# Side-chain substitutions in a minibinder against a YCII-related protein

The target is a YCII-related domain-containing protein from Smittium culicis, and the sequence used here may represent only one domain of it.

Target sequence: MNISSRLVRPAASVFQRAVFAAKPKFVTATRSNFSTSTSLLTSDKFFHVKIKDYTDLNCFERRMKVRDSHLKKLKPLLDNKTVVFGGALVGSGTNDSTTTMIGSVLVFRAETEANVRSILESDLYAKNNVWDMSTLEISEIKPILN

The site combines a helical face (N58, F60, E61, M64, R67 and D68), strand residues (A88, V90, T100 and M101) and loops (T55 to L57, N95 and S97 to T99). The binder is a helical miniprotein of 70 residues.

Starting design: YLKEFYMYYLIIKDEAEKSGHKRLYEIYLMLKPVYKIFKRLGSGDEELLKRIIRFLKSEEPVREAMRNHF

Here is the predicted structure of the unmutated complex.
Amino acid sequence: MNISSRLVRPAASVFQRAVFAAKPKFVTATRSNFSTSTSLLTSDKFFHVKIKDYTDLNCFERRMKVRDSHLKKLKPLLDNKTVVFGGALVGSGTNDSTTTMIGSVLVFRAETEANVRSILESDLYAKNNVWDMSTLEISEIKPILN
Amino acid sequence: YLKEFYMYYLIIKDEAEKSGHKRLYEIYLMLKPVYKIFKRLGSGDEELLKRIIRFLKSEEPVREAMRNHF
């Protein structure tokens, strides 16, 4: 056997791809009936979300403790296109030569900003003090289509 | 430097435990006692931390682990 749980680990770039590959489980069948009626998303808007992590020395440990569960709960939102994409926000380290993880960026498809805020507040990163919700920035965007 | 070291250590630990990559696991084991000491103290020698981070950046399995995590 191998193995290859390693193959499902390319985490940072995976929101678009490996997350999809990792969990082909239970959901596929019956739930999608209602979700597919989302073709009525003509009233949906797109929201850019930026959230910083807390800056204390223990924040990254809190993030790592819940990261797998966070990604697992994010998958259905990616599958039903409530989350268009997401990724780690990165910055320079102490000496500017190191890339560090300092937060998250997400793009949501939703009817209202309040819907987006509700989803974010329920996220494990919010519940476990990974995301400093006082830094939350939500902006409506008009994506360039086609 | 200390937050950066914690980030490297925790990502390396996670990737090593999940992948079983031999060199990455060796590096994880080398860092573990240093992490425990710096965590207990809440601080660390800045020049030593710089040298550790420089070493970690030179290791391809570590660079791959960081790319995969981000």

The binder's first helix lies along the target's L57, F60 and M64, while its terminal H69 and F70 reach toward R67 and the strands. None of these binders has been made or assayed, and all structures and binding effects are computed. Each variant is built from, and compared with, the best design so far.

## L10->Y and H69->N

With L10->Y and H69->N, predicted binding is greatly reduced. In the first helix, Y10 keeps leucine's contacts with the target's F60 and E61, reaches M64 and hydrogen-bonds to E61. In the fourth, N69 still bonds to the target's R67 but loses histidine's packing on M64. The binder's N-terminus also loosens from the target's G93 and T94. Either substitution could be responsible.

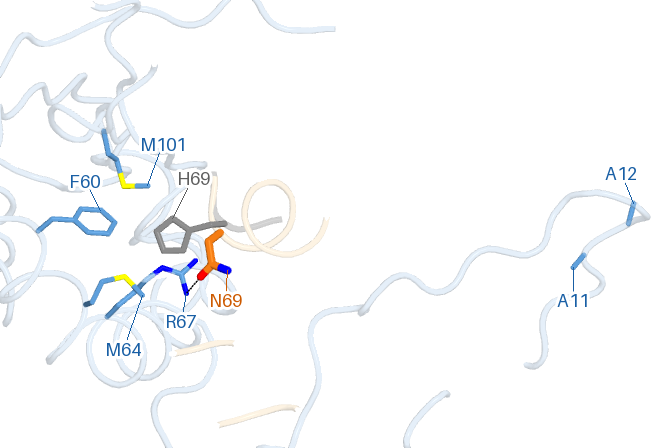
H69->N near the target's F60, M64, R67 and M101, with the old side chain in gray, the new in orange and target residues in blue. Here and below, any dashes link polar atoms that lie close in one sampled model; only those that persist from model to model count as bonds in the text.

## N68->E and F70->L

The variant carrying N68->E and F70->L is expected to be a weaker binder. The binder's N68 only grazes the target, and E68 finds no lasting partner. L70 touches the target's T99 and M101 but loses V90, perhaps because leucine cannot span the strands as the ring does. The N-terminal contacts with G93 and T94 also lapse.

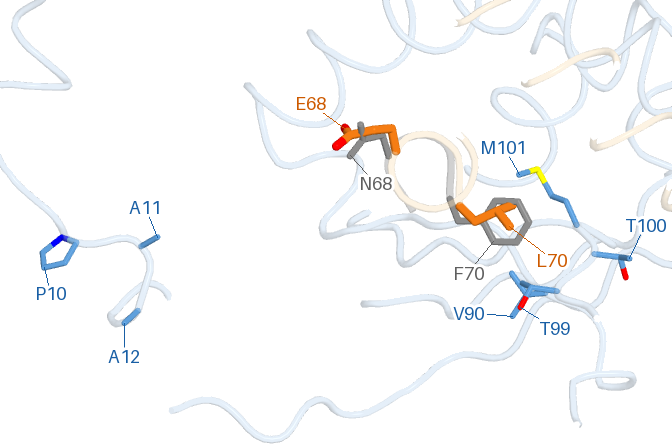
F70->L and N68->E with the target's A11, V90, T99 and M101.

## M7->Y and K57->N

Combining M7->Y with K57->N reduces predicted binding. Y7 retains the first helix's packing on the target's F60 and T100 and adds a hydrogen bond to the M101 backbone. In the third helix, however, N57 loses the lysine's hydrogen bonds to the target's S97 and T98, probably for lack of reach. The binder also shifts, and its H69 loses a backbone bond to the target's R67.

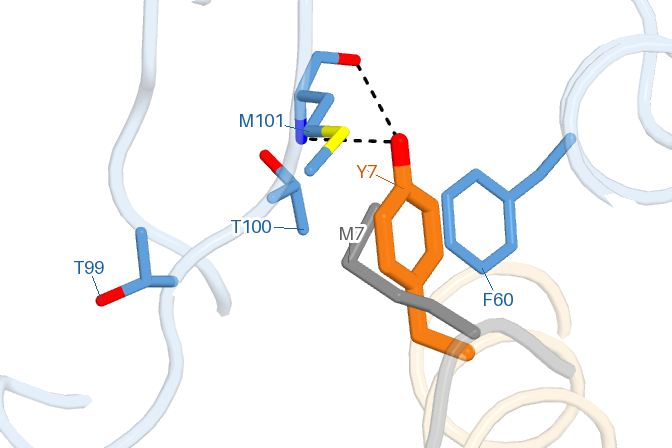
M7->Y beside the target's F60, T99, T100 and M101.

## E4->T and S19->W

Predicted binding is reduced by E4->T together with S19->W. The binder's E4 lies against the target's G93, T94 and T98, hydrogen-bonding to T98 and the T94 backbone, whereas T4 merely rests on T98. Position 19 makes no persistent contact with either side chain. The loosened loop is therefore the likelier cause, although an effect of tryptophan on the binder itself remains possible.

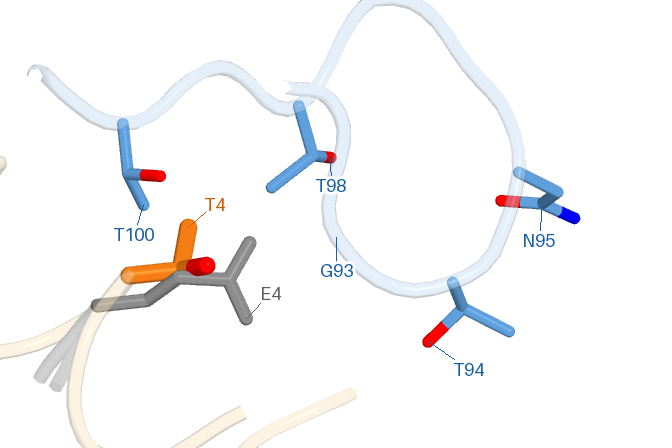
E4->T beside the target's G93, T94 and T98.

## N68->Y and H69->V

N68->Y and H69->V give what is expected to be a weaker binder. The binder moves, and a backbone hydrogen bond to the target's R67 now comes from Y68 instead of position 69. V69 touches the target's M101 but leaves M64 and R67, suggesting that a small branched side chain covers too little of this surface. The binder's E4 also withdraws from the target's G93 and T94.

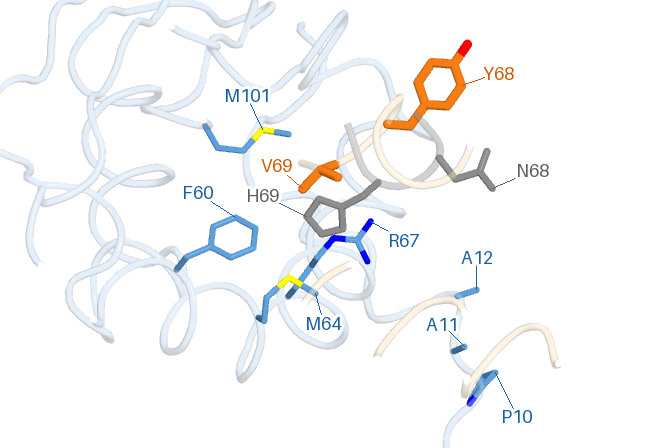
H69->V and N68->Y with the target's A11, M64, R67 and M101.

## H69->F

With H69->F alone, predicted binding is improved. Phenylalanine keeps histidine's packing on the target's M64 and R67 and extends it to F60 and M101. A nonpolar ring plausibly suits this patch of aromatic, methionine and arginine side chains, enough to outweigh losing the backbone bond to R67 and the bond from the binder's E4 to the target's T98. This variant becomes the best design so far.

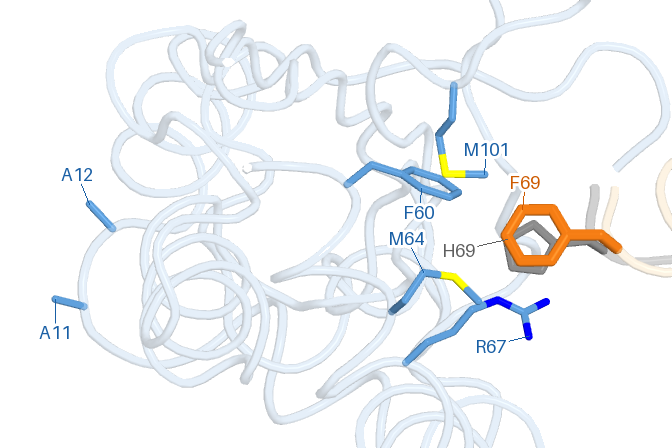
H69->F among the target's F60, M64, R67 and M101.

## F69->Y

F69->Y is expected to make a weaker binder. Tyrosine stays on the target's M64 and R67 but loses F60 and M101, even as the binder's E4 regains its bond to the target's T98. The added hydroxyl may be difficult to accommodate in such nonpolar surroundings.

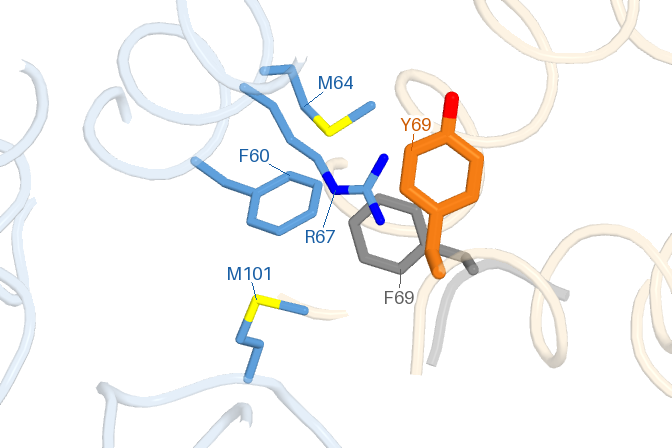
F69->Y with the target's F60, M64, R67 and M101.

## I53->N

After I53->N, predicted binding is sharply reduced, and the variant cannot be placed reliably on the target. I53, in the binder's third helix, has no sustained target contact, so the interface offers no explanation. It may support the binder's hydrophobic core, where a polar amide would be costly.

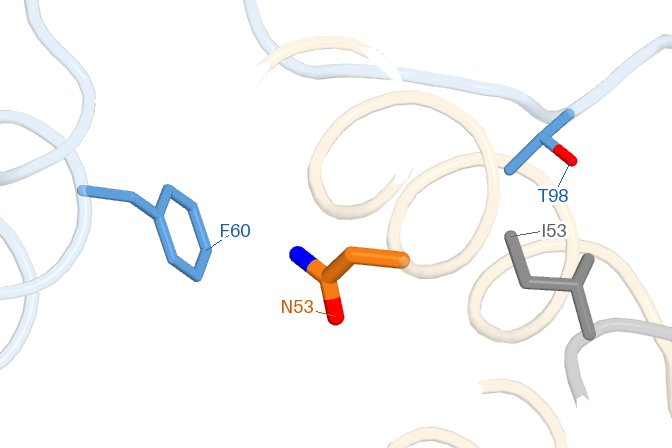
I53->N near the target's F60 and T98, with the variant laid onto the earlier design's pose.

## E4->W and L10->Y

The pair E4->W and L10->Y is expected to yield a much weaker binder. E4 by now only packs on the target's T98, and W4 adds G93 and T100. Y10 again reaches the target's M64 and bonds to E61. The binder shifts, possibly to make room for the larger rings. Both variants containing Y10 fare very poorly, but neither isolates it.

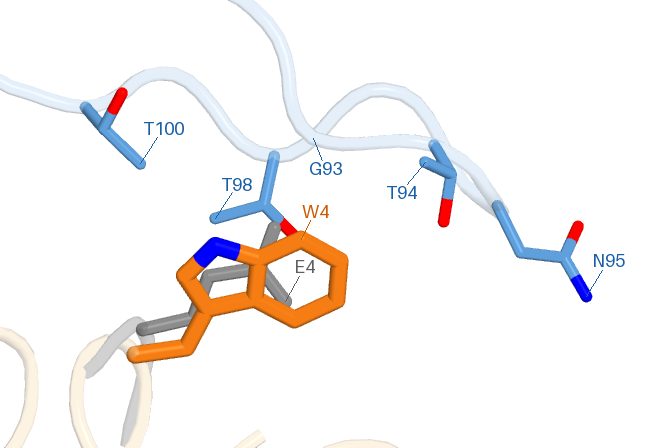
E4->W beside the target's G93, T98 and T100.

## Y35->A and F70->M

Y35->A with F70->M greatly reduces predicted binding. Alanine removes the second helix's faint contact with the target's E61. F70 had covered the target's V90 and T99 to M101, but in the shifted complex M70 only brushes other residues, including R67, L71 and G86. Losing the terminal ring may unseat the binder, though removing Y35 could also disturb its fold.

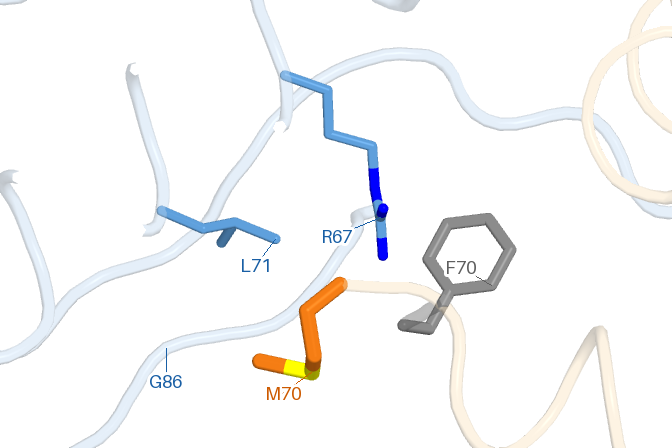
F70->M near the target's R67, L71 and G86, with the old binder laid onto the new pose.

## L2->M and F69->D

A much weaker binder is expected from L2->M and F69->D. M2 largely loses leucine's packing on the target's L57. D69 forms a salt bridge with the target's R67 and still touches M101, but gives up F60 and M64. As the binder moves, its F70 leaves the target's V90 and T99, and its K57 loses the bond to T98. Charge pairing appears a poor replacement for nonpolar packing here.

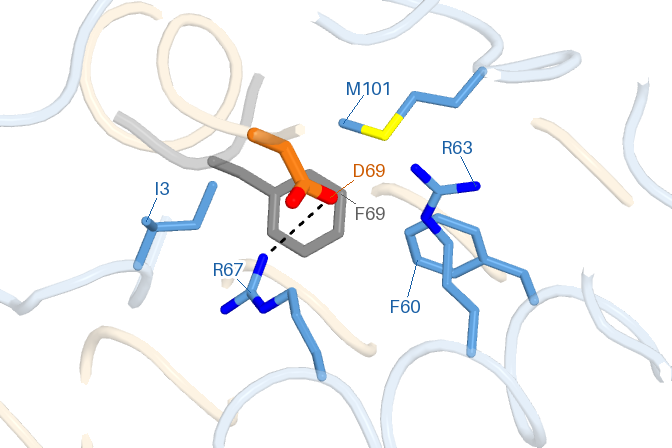
F69->D near the target's F60, R67 and M101, with the old binder laid onto the new pose.

## L2->W and K39->H

For L2->W and K39->H, predicted binding is much reduced. W2 still lies on the target's L57. In the second helix, H39 trades the lysine's salt bridge with the target's E61 for a hydrogen bond to N58, and the binder is repositioned. Histidine is shorter and mostly uncharged, so the lost ion pair is a plausible cause, as is the bulk of tryptophan.

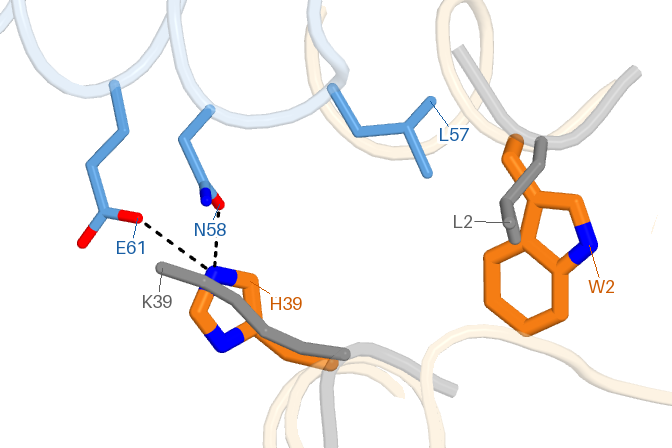
K39->H and L2->W with the target's L57, N58 and E61.

## K3->R

The single substitution K3->R reduces predicted binding. The binder's K3 packs on the target's L57 and hydrogen-bonds to the T55 backbone, whereas arginine makes only fleeting contacts nearby. Because the charge is conserved, the result suggests that this loop prefers lysine's length and compact tip.

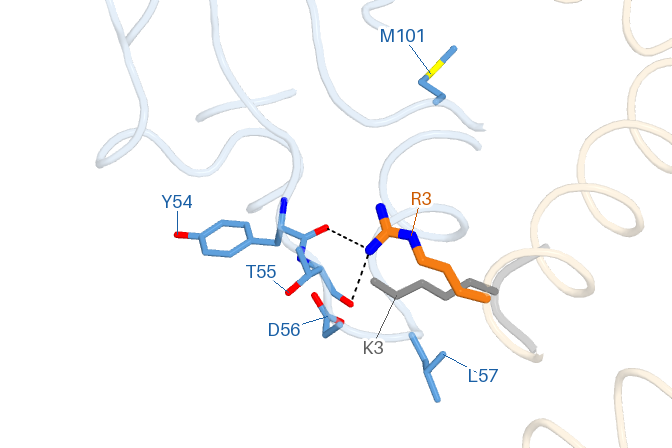
K3->R beside the target's Y54, T55, D56 and L57.

## Y1->K and E4->D

Together, Y1->K and E4->D are expected to produce a stronger binder. Y1 no longer has a stable partner, but K1 packs on the target's T94. D4 keeps the contact with the target's T98 and restores a hydrogen bond to the T94 backbone. With a shift in the binder's position, these polar residues seem to fit the loop better, although their contributions cannot be separated. Both enter the best design so far.

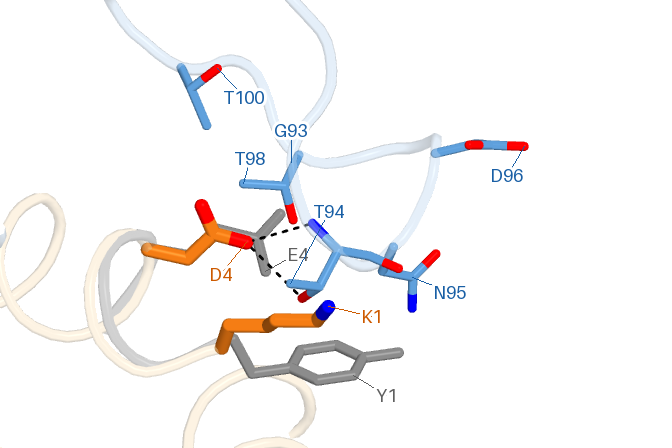
E4->D and Y1->K beside the target's T94, N95 and T98.

## Y6->F and Y8->M

Predicted binding is improved by Y6->F and Y8->M. In the first helix, Y6 packs on the target's L57 and Y8 on T98, yet their replacements scarcely touch those residues. These contacts do not explain the gain, which might reflect the accompanying shift in position or better packing within the binder. The pair is retained in the best design so far.

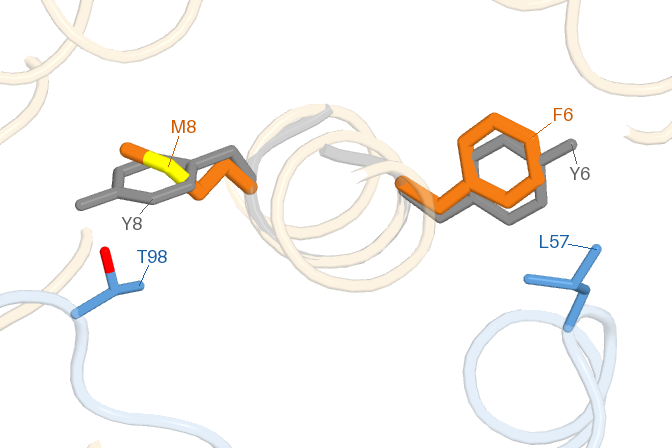
Y6->F and Y8->M with the target's L57 and T98.

## K1->Y and F69->N

The variant with K1->Y and F69->N is expected to be a far weaker binder. K1, now hydrogen-bonded to the target's N95, gives way to a tyrosine with no lasting contact. N69 only skims the target's R67 and M101, abandoning F60 and M64, and the binder's K57 loses its bond to the target's T98. Both ends of the chain lose contacts, so either could contribute.

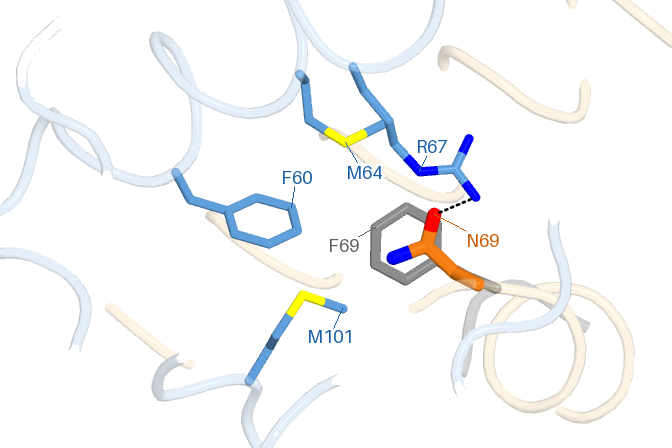
F69->N with the target's F60, M64, R67 and M101.

## F69->Y

In this background, F69->Y greatly reduces predicted binding. Tyrosine now keeps the packing on the target's F60, M64, R67 and M101 and adds a hydrogen bond to R67, so the contacts do not account for the loss. Both tyrosine variants are consistent with a cost for accommodating the hydroxyl.

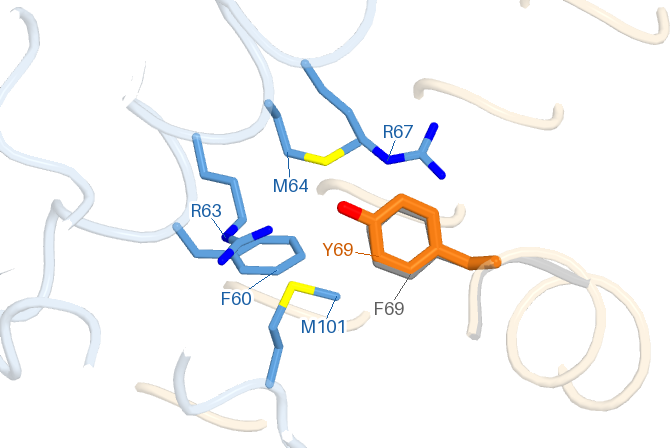
F69->Y near the target's F60, M64, R67 and M101, with the old binder laid onto the new pose.

## The final design

The best design overall carries Y1->K, E4->D, Y6->F, Y8->M and H69->F. It is expected to be a much stronger binder than the starting design, and its interface is modelled with confidence.

Final sequence: KLKDFFMMYLIIKDEAEKSGHKRLYEIYLMLKPVYKIFKRLGSGDEELLKRIIRFLKSEEPVREAMRNFF

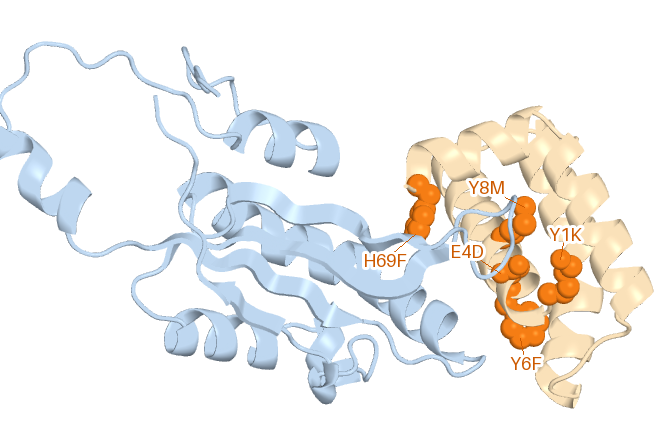
The final complex, with the target in pale blue, the binder in pale orange and side chains that differ from the start as orange spheres.

## What the target wants from a binder

The predictions favor a nonpolar interface with polar contacts around its edge. The clearest preference is for phenylalanine at binder position 69, against the target's F60, M64, R67 and M101. F70 extends this packing to the target's strands, although its replacements occur only in paired substitutions. Along the first helix, the binder's L2 covers the target's L57, while M7, L10 and I11 gather on F60.

At the edge, the predictions favor binder lysines at position 3 for the target's T55 backbone, 39 for E61 and 57 for S97 and T98. The binder's K1 and D4 are favored as a pair beside the loop containing N95 and T98, as are F6 and M8, for less evident reasons.

The predictions argue against tyrosine or small polar residues at binder position 69, arginine at 3 and asparagine at 53, and less conclusively against large rings at 2, 4 and 10. An added hydrogen bond or salt bridge does not by itself improve predicted binding to this target, particularly when it displaces nonpolar packing.